Tuning a minibinder against a fimbrial-type adhesion domain

The target is a fimbrial-type adhesion domain-containing protein from Erwiniaceae, with this sequence: MNRKSAFKASLLAASMMSAHVFAASTVTFQGEVATQTCSISINSTTNAVVLMPTIPLSDLYTASTTTTAVGNSAGLTPFTISVTGCTPSNSAVTMYPEFLGTSVDTSTYALGNTASSDAATGVGIALYSDSTGMNQINLNGVTRGAAMTLAANSTSATVTYSAKYMATSATTTAGRVTGVAQYTLSYL

The binder is a 67-residue minibinder that starts as: MSEEERRRHRDRRYYALYLYENPDLSEEERELIEDIFDNDRPITDEEFEELQEILREKRREYLEEQQ

Here is the predicted structure of the unmutated complex.
């Protein structure tokens, strides 16, 4: 048994571990604990697929051209957010849907296209906190939507949001578009 | 018309198309939307407000049926 060899190996491992700790990347976990909770769903389903219309790529063009401009949008598609199973309260309660995009375009704040085959390029999906595509949710990390109100003595509420295709580049190609976001409800 | 106005009118037509495909529309609601498309004209602010109210009512009714 050679204690000097074991001791040297142990000291070297400790030194390398200490150096890596100071240079390590981080991961952040975020969430919320609340005294009153609801279930949240989209189109009455927790893992919803919102089917958007097929649009011509020309709907994203600047008028009188054959080129897109970043931020041009089309294909307005409403969807419903529901909260259910809430504990009733004697007064109205304000809540907020929150979203985290799995991929986000940093110039438009739209969901990036994660389609697995035949993907369009330069096109993402913008989310809006209204049904008419007027109030974009500028996705950046965990991002809050518009307030929802649970009426006094109610156990449920709904609001209608919307999605649109959005050009994320001046150069675009036709194809499939998929945008993915996680969502939850915030009570603060 | 401006680029913003053109996109707004296109959005309103997509909204109306979305509603028109709803199987639970009444005949009156369906006729409203059909009249909009038959005339190939911009959807007015008043008409668009009516379309939004129809969507809200249909979503509420759907959720009540699921309970």
């Amino acid at each position: 048994m050679n204690r000097k060899s074991a001791f040297k190996a142990s000291l070297l491992a400790a030194s390398m571990m200490s150096a890596h700790v100071f240079a390590a990347s981080t991961v952040t976990f975020q969430g919320e604990v609340a005294t009153q909770t609801c279930s949240i769903s989209i189109n009455s389903t927790t893992n919803a697929v919102v089917l958007m219309p097929t649009i011509p790529l020309s709907d994203l063009y600047t008028a009188s051209t054959t080129t897109t401009a970043v931020g041009n949008s089309a294909g307005l598609t409403p969807f419903t957010i529901s909260v259910t199973g809430c504990t009733p309260s004697n007064s109205a309660v304000t809540m907020y849907p929150e979203f985290l995009g799995t991929s986000v375009d940093t110039s438009t704040y739209a969901l990036g296209n994660t389609a697995s085959s035949d993907a369009a390029t330069g096109v993402g999906i913008a989310l809006y906190s209204d049904s008419t595509g007027m109030n974009q949710i500028n996705l950046n990390g965990v991002t809050r939507g518009a307030a929802m109100t649970l009426a006094a003595n109610s156990t449920s509420a709904t609001v209608t949001y919307s999605a649109k295709y959005m050009a994320t580049s001046a150069t675009t190609t036709a194809g499939r578009v998929t945008g993915v976001a996680q969502y939850t409800l915030s009570y603060l | 018309m401006s680029e913003e106005e053109r996109r707004r009118h296109r959005d309103r037509r997509y909204y109306a198309l979305y509603l028109y495909e709803n199987p639970d529309l009444s005949e009156e609601e369906r006729e409203l939307i059909e009249d909009i498309f038959d005339n190939d004209r911009p959807i007015t602010d008043e008409e668009f407000e009516e379309l939004q109210e129809i969507l809200r009512e249909k979503r509420r009714e759907y959720l009540e049926e699921q309970q």

The binder meets the target with two helices. Helix 1 lies across the target's Asp59, the loops around Ala63, Leu76 and Thr132, and the strand residues Asn72, Pro78 and Lys164. Helix 3 reaches the target's Thr132, Thr80 and Thr158. All structures and binding outcomes here are computer predictions, not measurements. Mutations are always in the binder, and each design is compared with the parent sequence, meaning the best one so far.

In helix 1, Arg6 hydrogen-bonds to the backbone of the target's Tyr61, Arg10 forms a salt bridge with its Asp59, and Tyr15 rests against its Leu76, Pro78, Ser131 and Thr132. Would you expect Arg6Met + Arg10Thr + Tyr15Trp to help this binder engage the target? No, it is predicted to hinder engagement, so the parent sequence stays. The design has no reliable placement on the target. Lost polar contacts or crowding by the larger ring could be responsible, but the three effects cannot be separated.

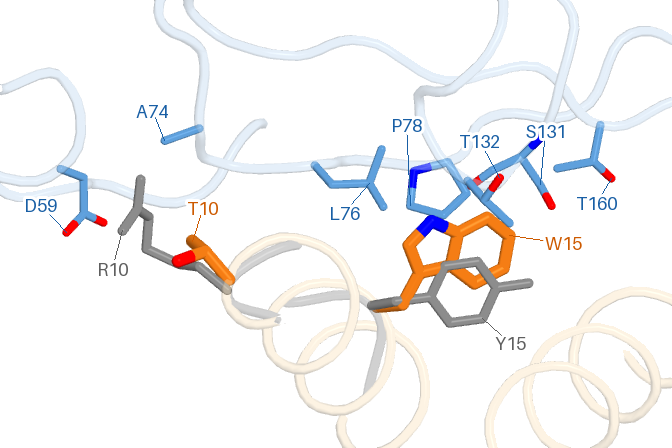
Tyr15Trp and Arg10Thr are overlaid on the parent's pose near the target's Asp59, Leu76 and Pro78, with old side chains gray, new ones orange and target residues blue. Throughout, dashed lines are the polar contacts of just the one model drawn; only those that persist from model to model count as bonds in the text.

Along the same helix, Arg7 hydrogen-bonds to the target's Asn72, Asp11 touches its Leu76 and forms a salt bridge with its Lys164, and Tyr18 leans on its Pro78. Should Arg7Glu + Asp11Phe + Tyr18Glu be avoided? Yes, predicted binding drops, and the mutations are left behind. The new contacts are uncertain, though giving up both a charge pair and a ring against proline is a plausible cost.

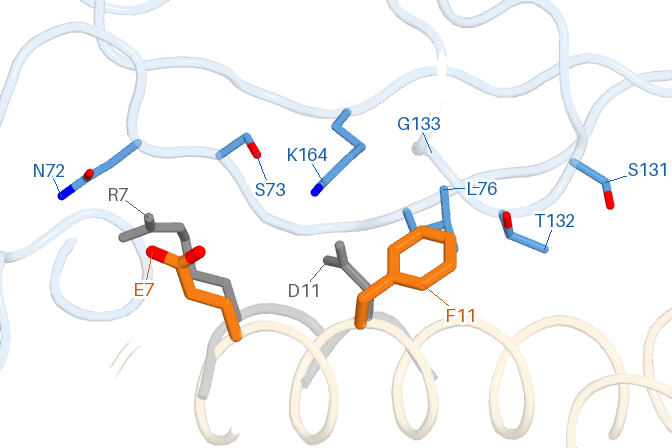
Asp11Phe and Arg7Glu are overlaid on the parent's pose beside the target's Asn72, Leu76 and Lys164.

The binder's Arg6 contacts the target's Tyr61 and Ala63, Asp11 pairs with its Lys164, and Leu63 in helix 3 sits against its Thr158. Will Arg6Met + Asp11Met + Leu63Met let the binder engage the target more strongly? No, less strongly in the prediction, which gives no dependable bound arrangement. Methionine cannot replace a salt bridge, and that may be part of the reason. The parent sequence is unchanged.

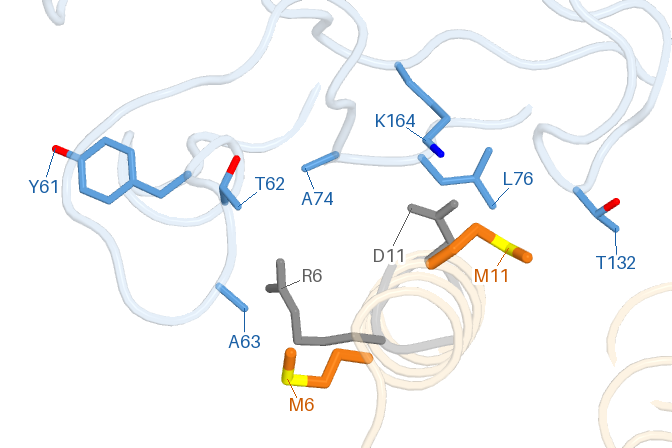
Asp11Met and Arg6Met are superimposed on the parent's pose near the target's Tyr61, Ala63 and Lys164.

Tyr14 in helix 1 nestles among the target's loop residues Pro53, Ile55, Gly75 and Leu76, and hydrogen-bonds to its Asp59. Is this binder improved by Tyr14Val? It appears not; computed binding worsens, and the tyrosine stays. Where this design would sit is unclear, but valine is probably too short to cover the largely nonpolar patch that the ring spans.

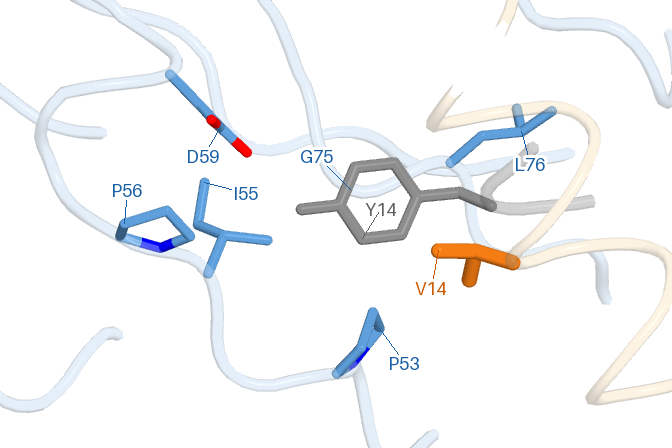
Tyr14Val is shown among the target's Pro53, Ile55, Asp59 and Leu76.

Tyr62 in helix 3 only grazes the target's Ser44. Is Tyr62Gln likely to make the binder stickier toward the target? No, it is predicted to be less sticky, and is not kept. The design has no settled position, and so faint an original contact does not readily explain the loss.

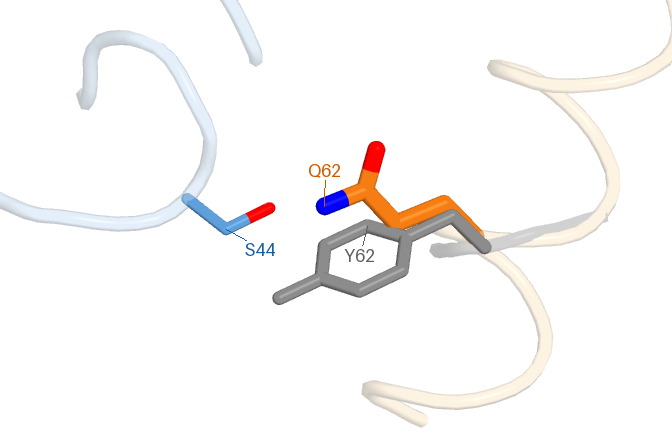
Tyr62Gln is overlaid on the parent's pose next to the target's Ser44.

Leu55, also in helix 3, makes just a glancing contact with the target's Thr160. Can you tell whether Leu55Thr improves or worsens binding? It worsens predicted binding, so leucine remains. There is no trustworthy complex to show why, although threonine, which branches close to the backbone, generally suits a helix less well.

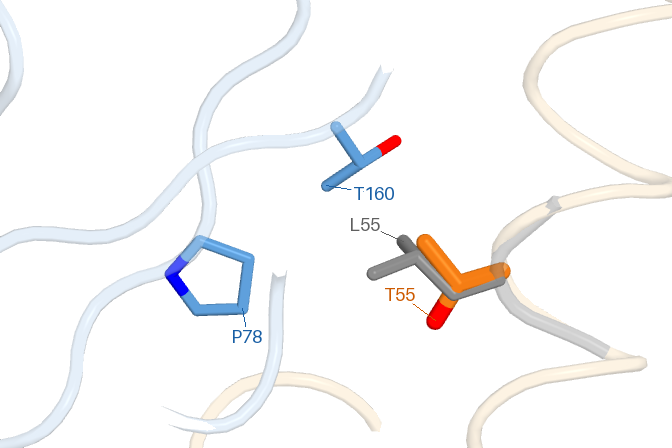
Leu55Thr is superimposed on the parent's pose near the target's Pro78 and Thr160.

The binder's Tyr14 and Tyr15 both touch the target's Leu76 and surrounding residues, while Ile33 in helix 2 has no lasting contact with the target. Would you expect Tyr14Arg + Tyr15Phe + Ile33Leu to help engagement? No, the model expects weaker engagement and cannot place the binder firmly, so the parent sequence stands. A charge on the nonpolar patch under position 14 is a reasonable suspect, though the other mutations may contribute.

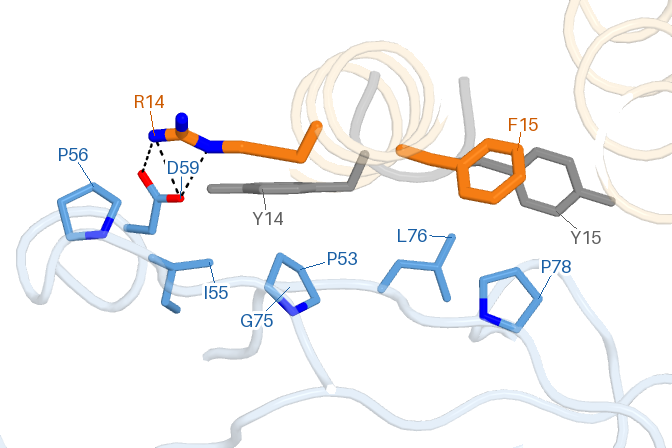
Tyr14Arg and Tyr15Phe are shown with the target's Pro53, Ile55, Leu76 and Pro78.

Arg59 in helix 3 lies against the target's Thr80 and hydrogen-bonds to it. Should Arg59Gln be avoided? No, it boosts predicted binding and enters the parent sequence. Gln59 hydrogen-bonds to the target's Thr160 instead, while the binder's Leu55 now rests on that threonine and Leu63 reaches the target's Ser156. The shorter, neutral side chain may let helix 3 settle closer to this strand.

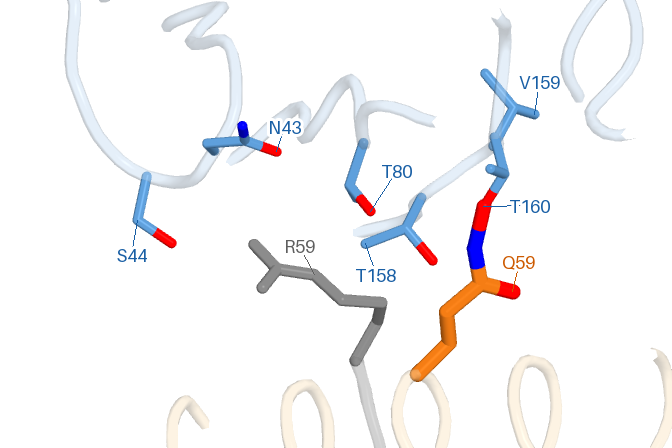
Arg59Gln is shown with the target's Thr80, Thr158 and Thr160.

Back in helix 1, Asp11 still touches the target's Leu76 and pairs with its Lys164. Will Asp11Tyr let the binder engage the target more strongly? No, far less strongly according to the prediction, and it is discarded. No convincing bound structure emerges. A bulky neutral ring presumably leaves the lysine without its negative partner.

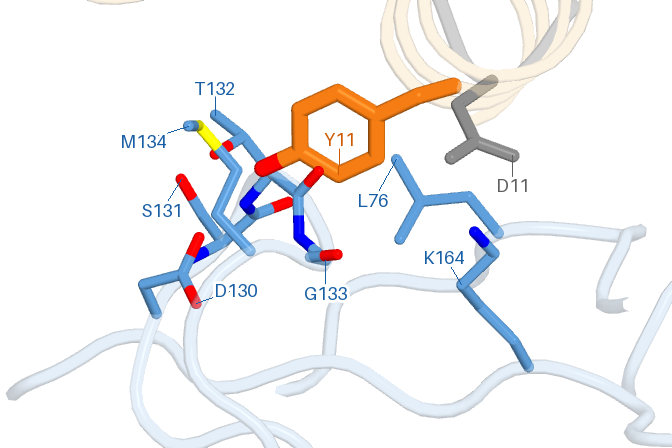
Asp11Tyr is overlaid on the parent's pose near the target's Leu76, Thr132 and Lys164.

The same Asp11, beside the target's nonpolar Leu76 and charged Lys164, can also be exchanged for a hydrophobic residue of similar shape. Is this binder improved by Asp11Leu? It appears not; computed binding worsens sharply, the placement is again uncertain, and aspartate stays. Since leucine fares as poorly as tyrosine, the missing charge is a likelier cause than bulk alone.

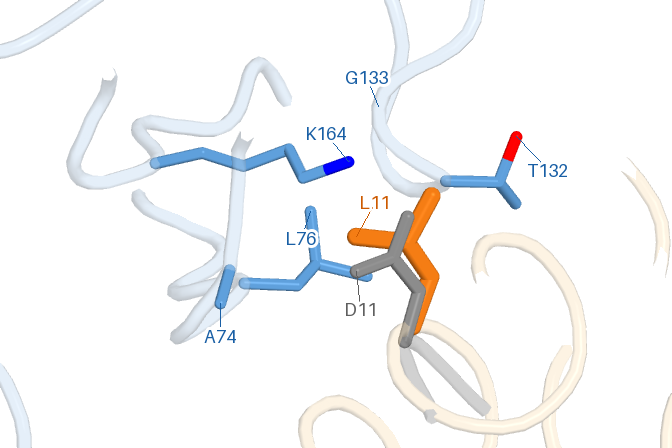
Asp11Leu is overlaid on the parent's pose near the target's Ala74, Leu76 and Lys164.

In the current parent sequence, Tyr62 hydrogen-bonds to the target's Ser44 and lies against both that serine and the target's Thr158. Is Tyr62Trp likely to make the binder stickier? Yes, it is predicted to be stickier, and is carried forward. Trp62 spreads over the target's Ser82, Thr84, Ser156 and Thr158, and the binder's Gln59 and Gln66 gain contacts with Thr158 and Ser156 respectively. The broad ring seems to suit these short strand side chains, enough to outweigh Arg6 leaving the target's Ala63 and Tyr14 losing its hydrogen bond to the target's Asp59.

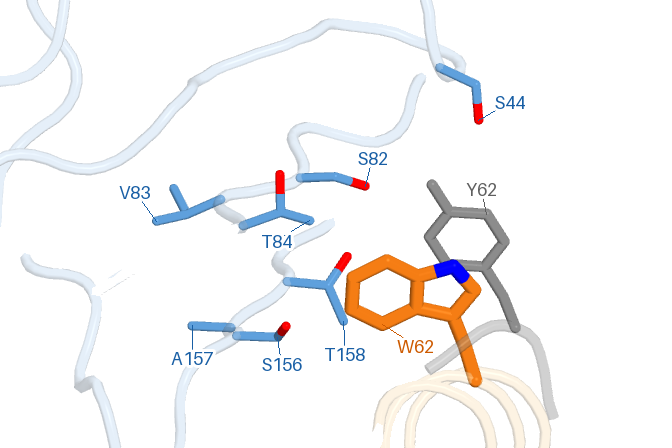
Tyr62Trp is shown with the target's Ser44, Ser82, Thr84, Ser156 and Thr158.

His9 in helix 1, Phe37 in helix 2 and Arg56 in helix 3 make no consistent contact with the target. Can you tell whether His9Asn + Phe37Leu + Arg56Ala improves or worsens binding? It improves predicted binding, and all three mutations are kept. The new residues make no regular target contact either, although the binder's Arg7 gains hydrogen bonds to the backbone of the target's Asp59 and Ser73. The effect may be indirect, through how the helices sit, and no single mutation can be credited.

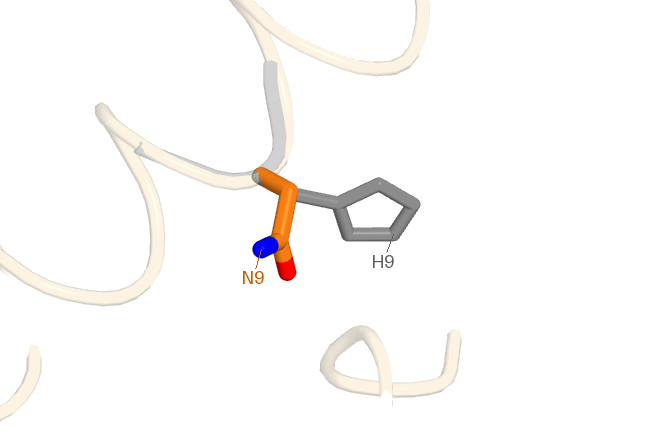
His9Asn is shown with no target residue close enough to be drawn.

The binder's Asp11 pairs with the target's Lys164, Tyr14 covers its Pro53, Gly75 and Leu76, and Trp62 lies over its Ser82, Thr84, Ser156 and Thr158. Would you expect Asp11Gln + Tyr14Ile + Trp62Tyr to help engagement? No, it is predicted to hinder engagement severely, so the parent sequence stays. The new contacts cannot be read with any certainty. Removing a charge and shrinking two large side chains probably weakens the hold of both helices, but the loss cannot be assigned to any one change.

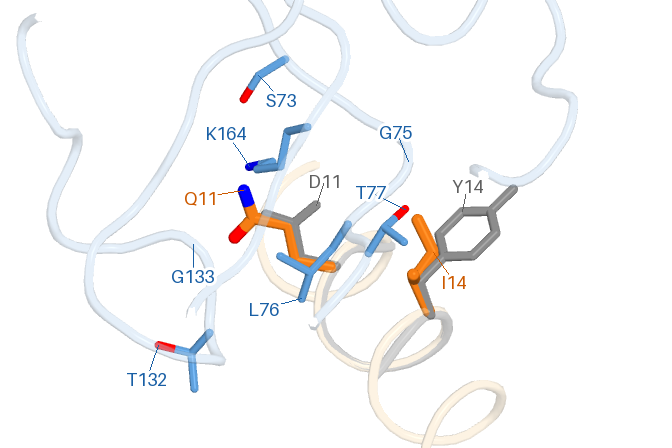
Tyr14Ile and Asp11Gln are overlaid on the parent's pose near the target's Gly75, Leu76 and Lys164.

The binder's Arg7 now hydrogen-bonds to the target's backbone at Asp59, Tyr61 and Ser73 and touches its Asn72. Arg10 holds the salt bridge to the target's Asp59, and Tyr18 lies on its Pro78. Should Arg7Phe + Arg10Asn + Tyr18Trp be avoided? No, it boosts predicted binding, and this design becomes the parent sequence. Phe7 rests on the target's Asn72, while Asn10 hydrogen-bonds to its Asp59 and the backbone of its Gly75, and touches its Ala74. Trp18 keeps the proline contact and adds a hydrogen bond to that residue's backbone. Together these contacts apparently repay the lost salt bridge, though each mutation's share is unknown.

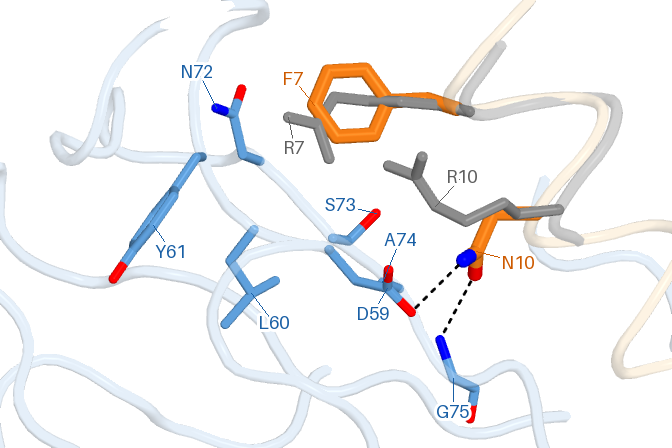
Arg7Phe and Arg10Asn are shown with the target's Asp59, Asn72, Ala74 and Gly75.

Near the end of helix 3, Leu63 sits against the target's Ser156, Ala157 and Thr158. Will Leu63Trp let the binder engage the target more strongly? No, less strongly in the prediction, so leucine is retained. Trp63 hydrogen-bonds to the target's Ser154 and the backbone of its Ser156, and the neighboring Trp62 picks up the target's Ala157. These gains seem not to make up for losing leucine's close fit along the strand.

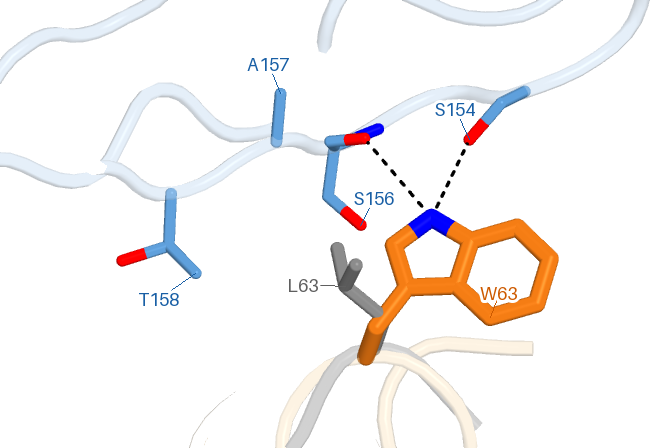
Leu63Trp is shown with the target's Ser154, Ser156, Ala157 and Thr158.

Phe7 in helix 1 leans on the target's Asn72. Is this binder improved by Phe7Glu? It appears not; computed binding worsens, and phenylalanine stays. Glu7 trades that contact for a hydrogen bond to the target's Ser73 and a salt bridge with its Lys164. The lysine already has a partner in the binder's Asp11, so a second acid may add little while bringing two negative charges close together.

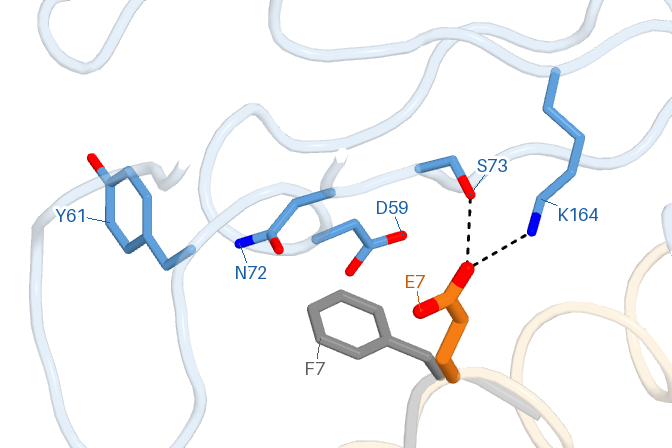
Phe7Glu is shown with the target's Asp59, Asn72, Ser73 and Lys164.

The best design overall carries Arg7Phe + His9Asn + Arg10Asn + Tyr18Trp + Phe37Leu + Arg56Ala + Arg59Gln + Tyr62Trp. It is predicted to bind far better than the starting design, and its interface is modelled with confidence.

Its sequence is: MSEEERFRNNDRRYYALWLYENPDLSEEERELIEDILDNDRPITDEEFEELQEILAEKQREWLEEQQ

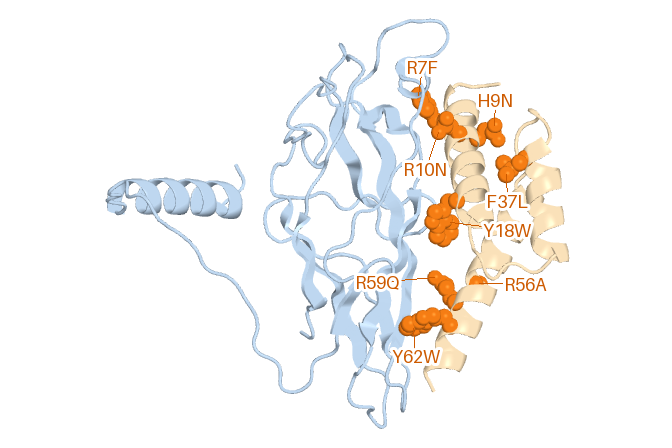
The whole final complex is shown with the target pale blue, the binder pale orange and the side chains that differ from the start as orange spheres.

On helix 1, the predictions favor aspartate at position 11 to pair with the target's Lys164, and tyrosine at 14 to cover the nonpolar patch around its Pro53 and Leu76. The best design also keeps Tyr15 against the target's Leu76 and Thr132. Aromatic rings at 7 and 18, against the target's Asn72 and Pro78, and a short polar asparagine at 10, beside its Asp59, are favored as a set.

On helix 3, they favor uncharged side chains that lie close to the target's strands rich in serine and threonine: leucine at 55 and a hydrogen-bonding glutamine at 59 by its Thr160, a broad tryptophan at 62, and leucine at 63 along its Ser156 to Thr158. Above all, they argue against removing the charge at 11. They also disfavor a small side chain at 14, threonine at 55, glutamine at 62, glutamate at 7 and tryptophan at 63, and the last two show that new polar contacts need not mean better predicted binding.